A binder for this site on geranylgeranylglyceryl phosphate synthase, from Candidatus Thermoplasmatota, faced a chemically mixed surface. Isoleucines and prolines lay among acidic and basic side chains and the exposed backbone of several loops. Covering nonpolar groups in such a setting also strips water from their polar neighbours, which then need new partners.

Target sequence: MTLLDPDKQTAEEAGRLASGAARSGSDAIMIGGSTGVTQEKADATVLAIKSAVSIPTILFPASAANLSRHADALYFMSLLNSRDPRLIVGEQRRAAPLVKKWGLETIPMAYLVIEPGMRAGEVGRADPILRSKPEEAVEYALAAQMLGMRLVYLEAGSGAPEPVPSEMIRAVRAAIDIPLVVGGGIRTAEAAGAVARAGADVVVTGTVVEREKDGEALRRIIEAVKAV

The starting minibinder, 83 residues long: MRKRSVLLKILLALAQARYGSEPKIVFSSDEDSEDGVRLYEFRIEEDYYWFVLVDKNGRVIDVRRVREEDRERYIRRIVRRYR

Co-folded model of the target and the binder:
Amino acid sequence: MTLLDPDKQTAEEAGRLASGAARSGSDAIMIGGSTGVTQEKADATVLAIKSAVSIPTILFPASAANLSRHADALYFMSLLNSRDPRLIVGEQRRAAPLVKKWGLETIPMAYLVIEPGMRAGEVGRADPILRSKPEEAVEYALAAQMLGMRLVYLEAGSGAPEPVPSEMIRAVRAAIDIPLVVGGGIRTAEAAGAVARAGADVVVTGTVVEREKDGEALRRIIEAVKAV
Amino acid sequence: MRKRSVLLKILLALAQARYGSEPKIVFSSDEDSEDGVRLYEFRIEEDYYWFVLVDKNGRVIDVRRVREEDRERYIRRIVRRYR
């Protein structure tokens, strides 16, 4: 999956980046939301992306305020290792009536911030799971499955120097029976392949798309994931 | 509903691209039932299947990675619950 940030692009630029990601073999576009994004900007971005691609467009918001009814689905994520109850269930509570009225598909997701966490850890007020503590990630992932989450997402943070450790991915994969998503620090085909071999079912990329306009690095990443 | 679940689309893409697996419907309940469901099966490895349970509106209501040795027991449990 490819992550786009509406704070960093115009709607037209988001459409072009999404088209490039789809041509490179990306299976879905994730749209992040930050506190600076208006409802109008979020809607414009989603509509531009949907005009440019046929693959799913899924909201990945930080806040209930940045939703768009035009998206194909919403990752209804809970940052389980947040110190802030708003990020665990509070923003979801605020959003739920509107999401129900819109008939927007929700995908329940456990979102776990792994050291270093970067901006995701800061915005989410996370207590990051240390890279040396795969057993804590397993505990959270099992709890998430028991609570009825559809996905577990291990997040190292956008711009992290390294991906989530392979040992942690393997441990979580072995423990759970729901799909495993991994993101952060994945910049090369080699890294993406290693993450997939360790047990990630889905890989999230974002930084590579924003920095490379011809899509070659992204295509190699996607091919490496799909070859596993 | 008019369109397929996005989660189902993602799981289909995963099955085809990474596992070379074709989806198989192994159970459908009565389509007129309020609790109507379909159960999709994807072989993902020699020893494992993905099962995706979908309601009559196309929403994914469960997804499970199941060992081959548990396959029949899991299917019987779903059939019993939704028959």

All structures were computer models, and every effect on binding was predicted by evaluating them rather than measured. Each candidate was made from, and compared with, the best design so far, called the parent sequence. Mutations always refer to the binder, which initially met the target mainly through its first helix and its third and fourth strands.

The first candidate combined V6→I and I61→L, and the modelled interface was essentially unchanged. In the first helix, isoleucine lay against target P56, I58, D72 and A73 as valine had, keeping the backbone hydrogen bond to target E105, although binder S5 lost its own bond to that residue. Position 61, in the fourth strand, bonded to target R150 through its backbone, which plausibly made the side chain unimportant. Neither mutation was kept.

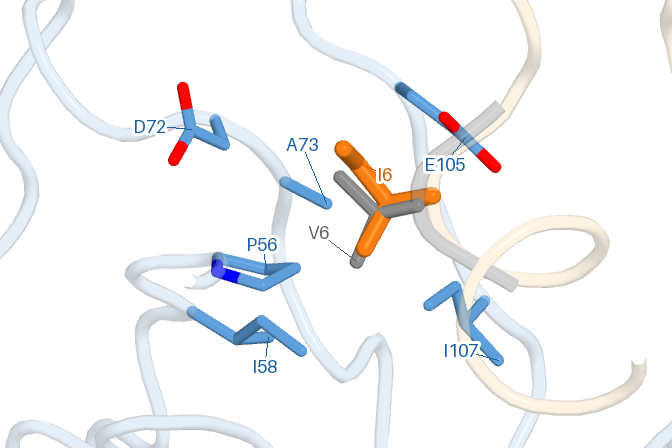
V6→I, with the old side chain in gray, the new one in orange, and target residues including P56, I58, D72 and A73 in blue. Throughout, dashed lines are the polar contacts of just the one model drawn; the discussion ignores those that don't recur across predictions.

L7→V was computed to be unfavorable and was dropped. In the first helix, leucine had rested against target I107 and R150 while its backbone bonded to target E105. The variant could not be placed reliably, so one can only infer that the shorter, β-branched valine reached this surface poorly or suited the helix less.

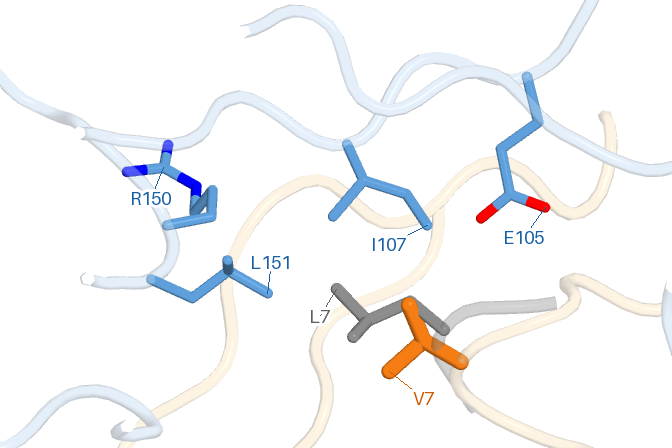
L7→V beside target E105, I107, R150 and L151.

With W50→F, in the third strand, the modelled interface improved. Tryptophan had covered target I178 and P179, whereas phenylalanine lay against P179 and D201. The smaller ring apparently fitted better while still offering the proline a flat aromatic face. This candidate became the parent sequence.

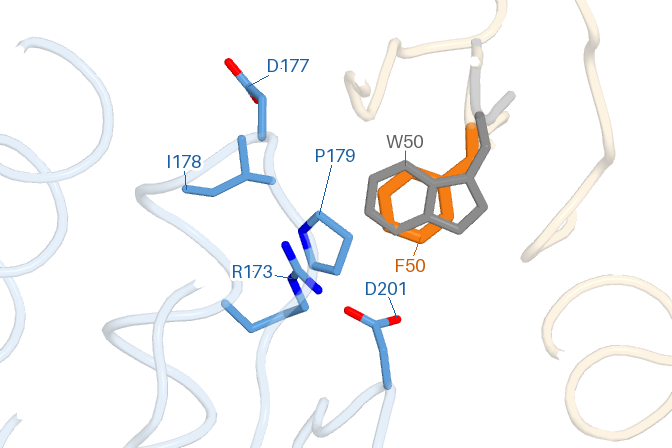
W50→F near target I178, P179 and D201.

V6→H made the modelled interface deteriorate sharply and was rejected. Histidine kept the backbone bond to target E105, and it both touched target D72 and bonded to its backbone, but it gave up valine's contacts with target P56, I58 and A73. A new polar interaction seemed a poor exchange for covering that nonpolar patch.

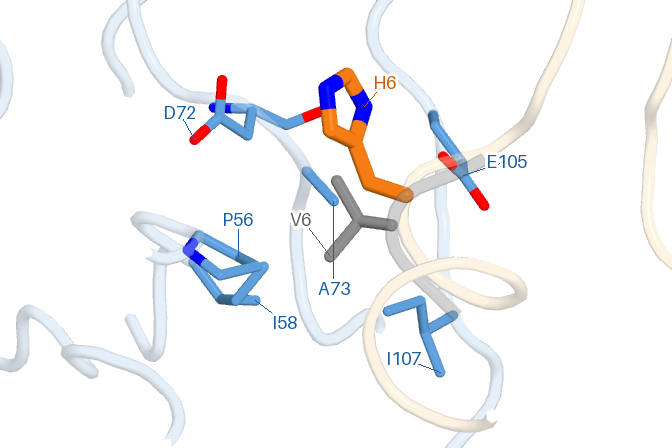
V6→H among target P56, I58, D72, A73 and E105.

Together, L7→Y and I44→L were computed to be strongly unfavorable. Tyrosine retained leucine's partners, reached target L151 and bonded to the backbone of target R150. Elsewhere, binder L11 and L14 gained contact with target P179, but binder A17, R18 and F50 parted from target K226, V225 and P179, respectively. Position 44, in the second strand, had no stable contact in either form. The bulky ring may have displaced the helix, though an internal effect of L44 could not be excluded. The parent sequence stood.

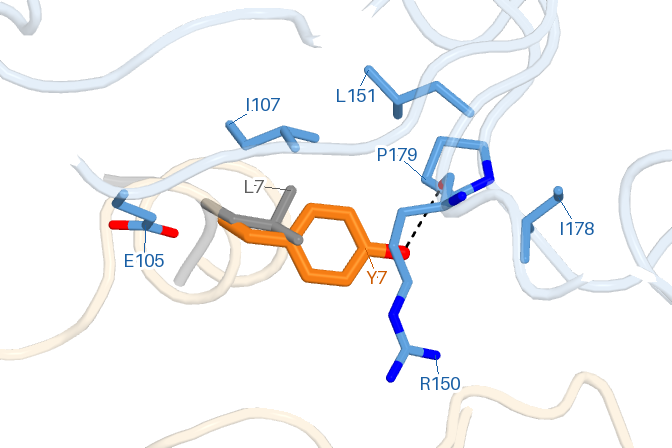
L7→Y with target I107, R150, L151 and P179.

The modelled interface deteriorated severely with R18→Y, F50→M and R65→H, and none was retained. In the parent sequence, binder R18 had bonded to the backbone of target A196 and A200, binder R65 to that of target R173 and I176, and binder F50 had covered target P179. Arginine's long reach and hydrogen-bond donors suit exposed carbonyls. The variant had no dependable binding geometry, however, and the loss could not be assigned to any one mutation.

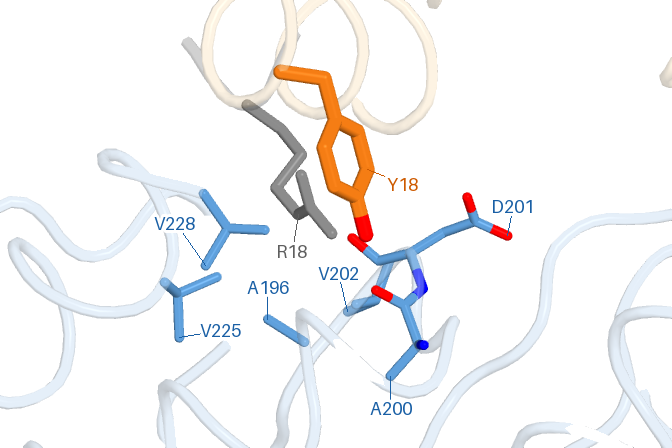
R18→Y laid onto the parent sequence's pose, near target A196, A200, V225 and V228.

D62→Y, in the fourth strand, was computed to be neutral and was not adopted. Aspartate and tyrosine both merely grazed target R150, and a new backbone bond from binder V60 to that arginine brought no evident benefit. The position appeared peripheral.

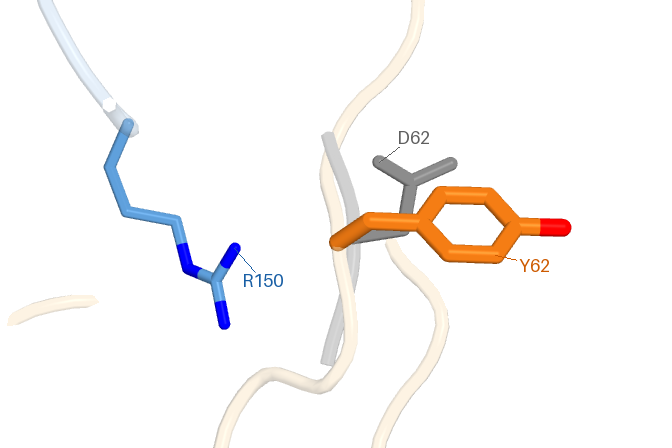
D62→Y next to target R150.

A candidate carrying V6→H, L7→Y and I61→K was computed to be highly unfavorable. Histidine again lost target P56, I58 and A73, while Y7 and K61 preserved their predecessors' contacts. Farther along the helix, binder A17 and R18 separated from target K226 and V225, as in the earlier Y7 candidate. V6→H had been very costly alone and may have sufficed here. All three were discarded.

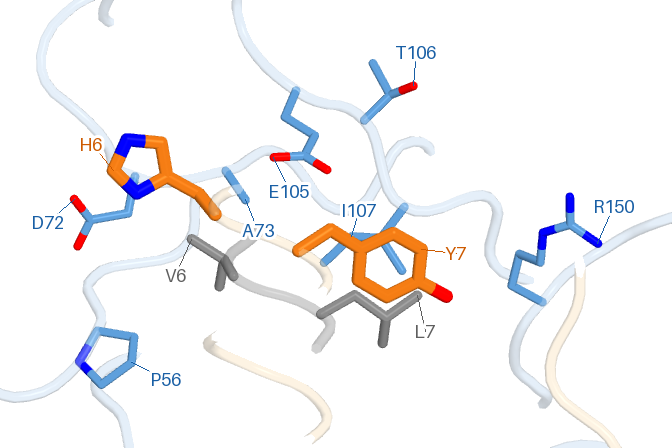
L7→Y and V6→H with target P56, D72, E105, I107 and R150.

The pair A17→S and D62→E was computed to be favorable. Serine, in the first helix, kept alanine's contact with target K226 and added a hydrogen bond to target D27, a natural pairing of hydroxyl and carboxylate. Glutamate still only skimmed target R150, but binder V60 gained a backbone bond to it, and binder R64 met target D177. The serine bond was a plausible cause, although it was not tested alone. Both mutations entered the parent sequence.

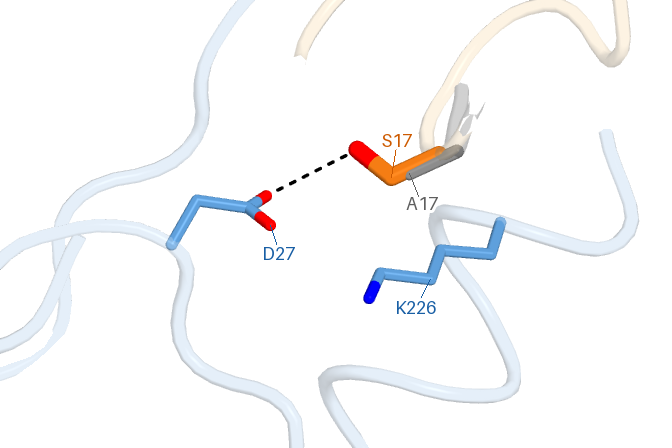
A17→S beside target D27 and K226.

When L11→Y and L14→Y were introduced into the first helix, the modelled interface deteriorated greatly. L11 had scarcely reached target P179, and L14 had rested on target D201. Both tyrosines contacted P179, and they bonded to the target backbone at R150 and D177, respectively. Yet the binder shifted, losing the contact of I10 with target I58 and the bonds from S17 to target D27 and from R18 to target A196. Making room for the rings probably cost more than they returned, and the candidate was set aside.

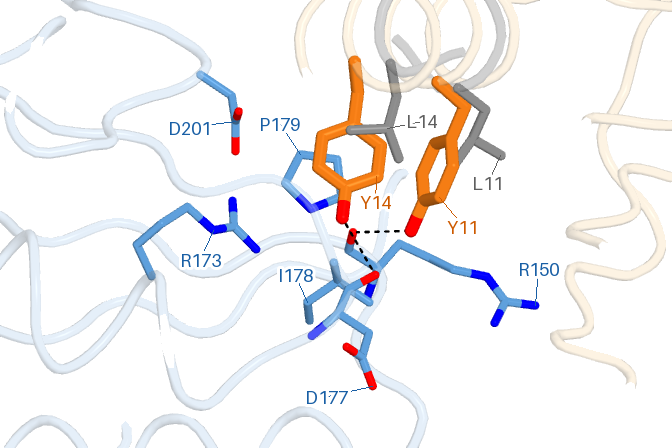
L14→Y and L11→Y near target R150, D177, P179 and D201, with the old binder laid onto the new pose.

L7→Q with R65→K was computed to be unfavorable, leaving the parent sequence in place. Glutamine kept leucine's partners. Lysine preserved the fourth strand's backbone pairing with target D177 and bonded to the backbone of target R173 and I176, but no longer lay against R173, which gained a salt bridge from binder E45. These contacts did not readily explain the decline.

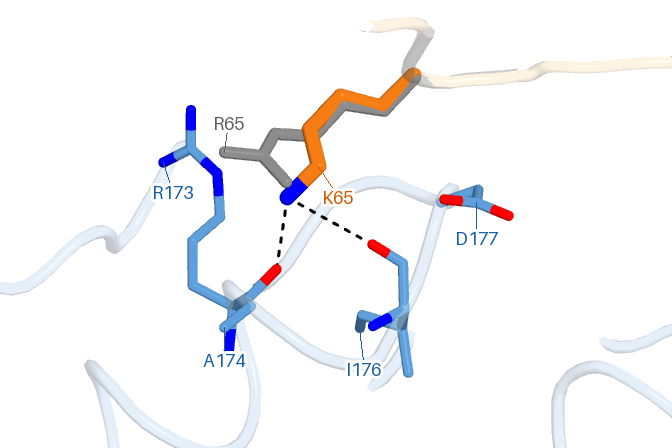
R65→K with target R173, A174, I176 and D177.

V6→K and R18→M together caused a steep deterioration of the modelled interface and were rejected. No trustworthy placement emerged. Lysine brought a charge where valine had covered target P56 and I58, and methionine's side chain could not donate arginine's hydrogen bonds to target A196 and A200. Either change, or both, could have been responsible.

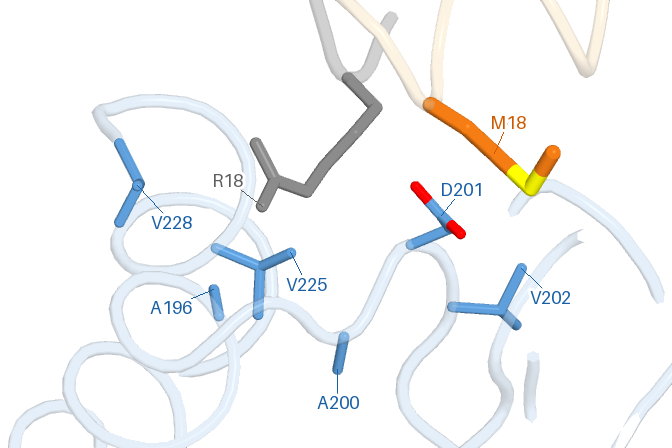
R18→M superimposed on the parent sequence's pose, beside target A196, A200 and D201.

The combination of F50→Y and R64→Y was computed to make little difference and was not carried forward. Y50 maintained the ring's contacts with target P179 and D201 and added hydrogen bonds to target R173 and D201, while Y64 lay against target D177 as arginine had. The new bonds may only have repaid the cost of taking those polar groups out of water.

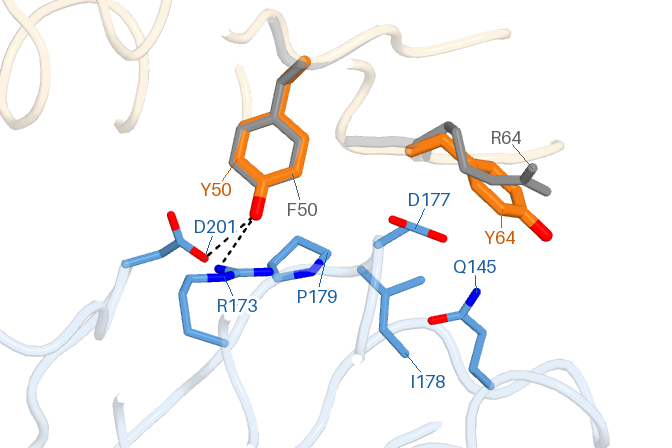
F50→Y and R64→Y with target R173, D177, P179 and D201.

After I10→V and E62→M, the modelled interface held level, and the parent sequence was retained. In the first helix, isoleucine's contact with target I58 dwindled to a light touch of valine on target P56 and I58. Methionine stayed at the fringe of target R150. Neither the extra carbon at position 10 nor the charge at position 62 seemed essential.

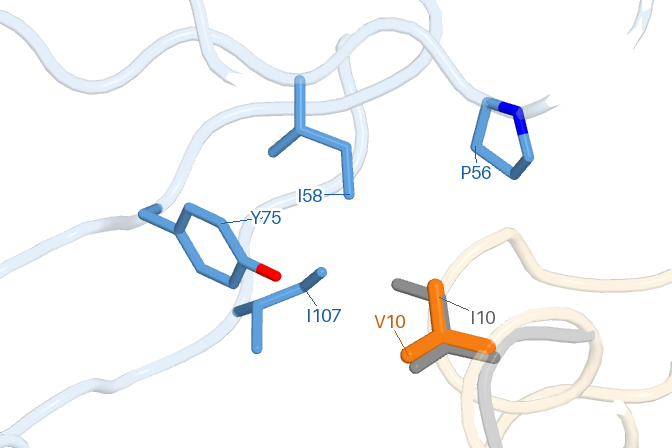
I10→V near target P56, I58, Y75 and I107.

R64→T was computed to be neutral and was not kept. The shorter threonine hardly reached target D177, against which arginine had rested, suggesting that this fourth-strand side chain contributed little.

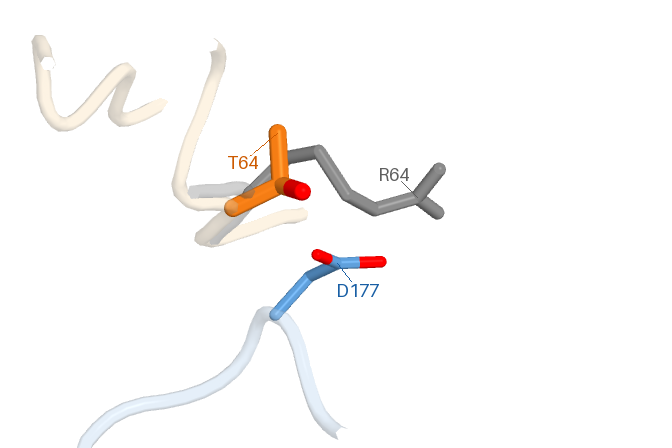
R64→T beside target D177.

With F50→L, the modelled interface deteriorated drastically. Leucine made no persistent target contact where phenylalanine had covered target P179 and D201, and a new salt bridge between binder R64 and target D177 did not compensate. Since tryptophan, phenylalanine and tyrosine had all reached the proline, an aromatic ring's shape and reach appeared to matter more than hydrophobicity alone. Phenylalanine stayed.

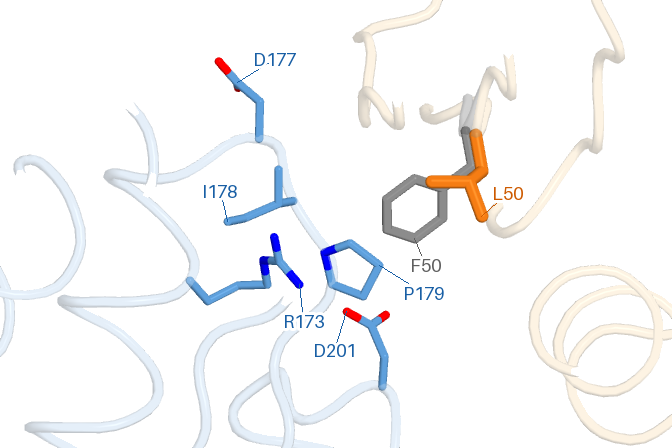
F50→L with target D177, I178, P179 and D201.

A candidate combining S5→N, L7→E and E68→R was computed to be favorable. Glutamate preserved leucine's contacts with target I107 and R150 and the backbone bond to target E105, and it added a salt bridge to R150, despite lying near the like charge of E105. N5, in the loop before the helix, made a backbone bond to E105, which serine had only brushed. Position 68, in the second helix, had no lasting target contact before or after. Binder V60 and V63 also settled against target R150, while binder I61 lost its bond to it. The salt bridge offered a likely explanation, given that uncharged glutamine had appeared in an unfavorable candidate, but neither residue was tested alone. All three mutations were kept.

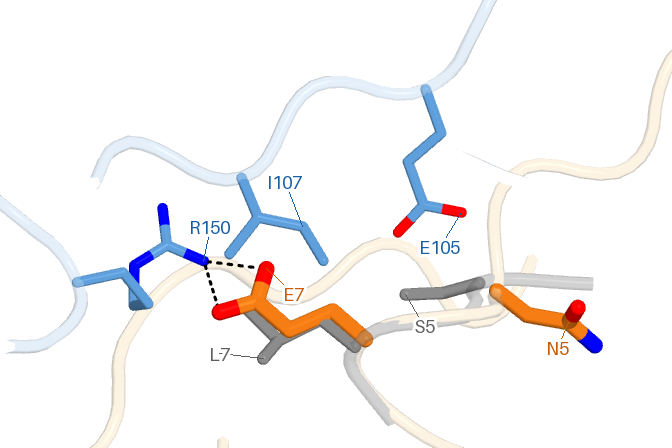
L7→E and S5→N with target E105, I107 and R150.

That candidate was the best overall. It carried S5→N, L7→E, A17→S, W50→F, D62→E and E68→R, and its interface was modelled with confidence and computed to be far more favorable than the starting one.

Final sequence: MRKRNVELKILLALAQSRYGSEPKIVFSSDEDSEDGVRLYEFRIEEDYYFFVLVDKNGRVIEVRRVRREDRERYIRRIVRRYR

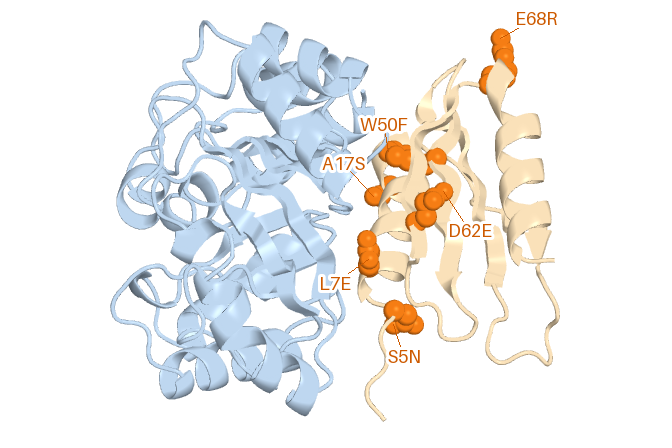
The whole final complex, with the target in pale blue, the binder in pale orange, and side chains that differ from the start as orange spheres.

The predictions favored a binder whose first helix began with backbone hydrogen bonds to target E105 and placed a branched aliphatic residue, valine or isoleucine, at position 6 against target P56, I58 and A73. At position 7 they favored a side chain able to reach target I107 and R150 without aromatic bulk, with glutamate supplying a complementary charge in the best design. At position 50 they preferred a single aromatic ring over target P179 and D201. The best design also held target D27 with the small hydroxyl of S17, the backbone of target A196 and A200 with R18, and target R173 and D177 with R65, although those positions were only varied in combination. Binder positions 10, 61, 62 and 64 appeared more tolerant.

The predictions argued against histidine at position 6, valine at 7 and leucine at 50. With less certainty, because the mutations came in groups, they also disfavored lysine at 6, glutamine at 7, tyrosine at 7, 11 or 14, and replacement of the arginines at 18 and 65. Added hydrogen bonds brought no predicted gain when they came at the expense of existing nonpolar contacts or the seating of the helix.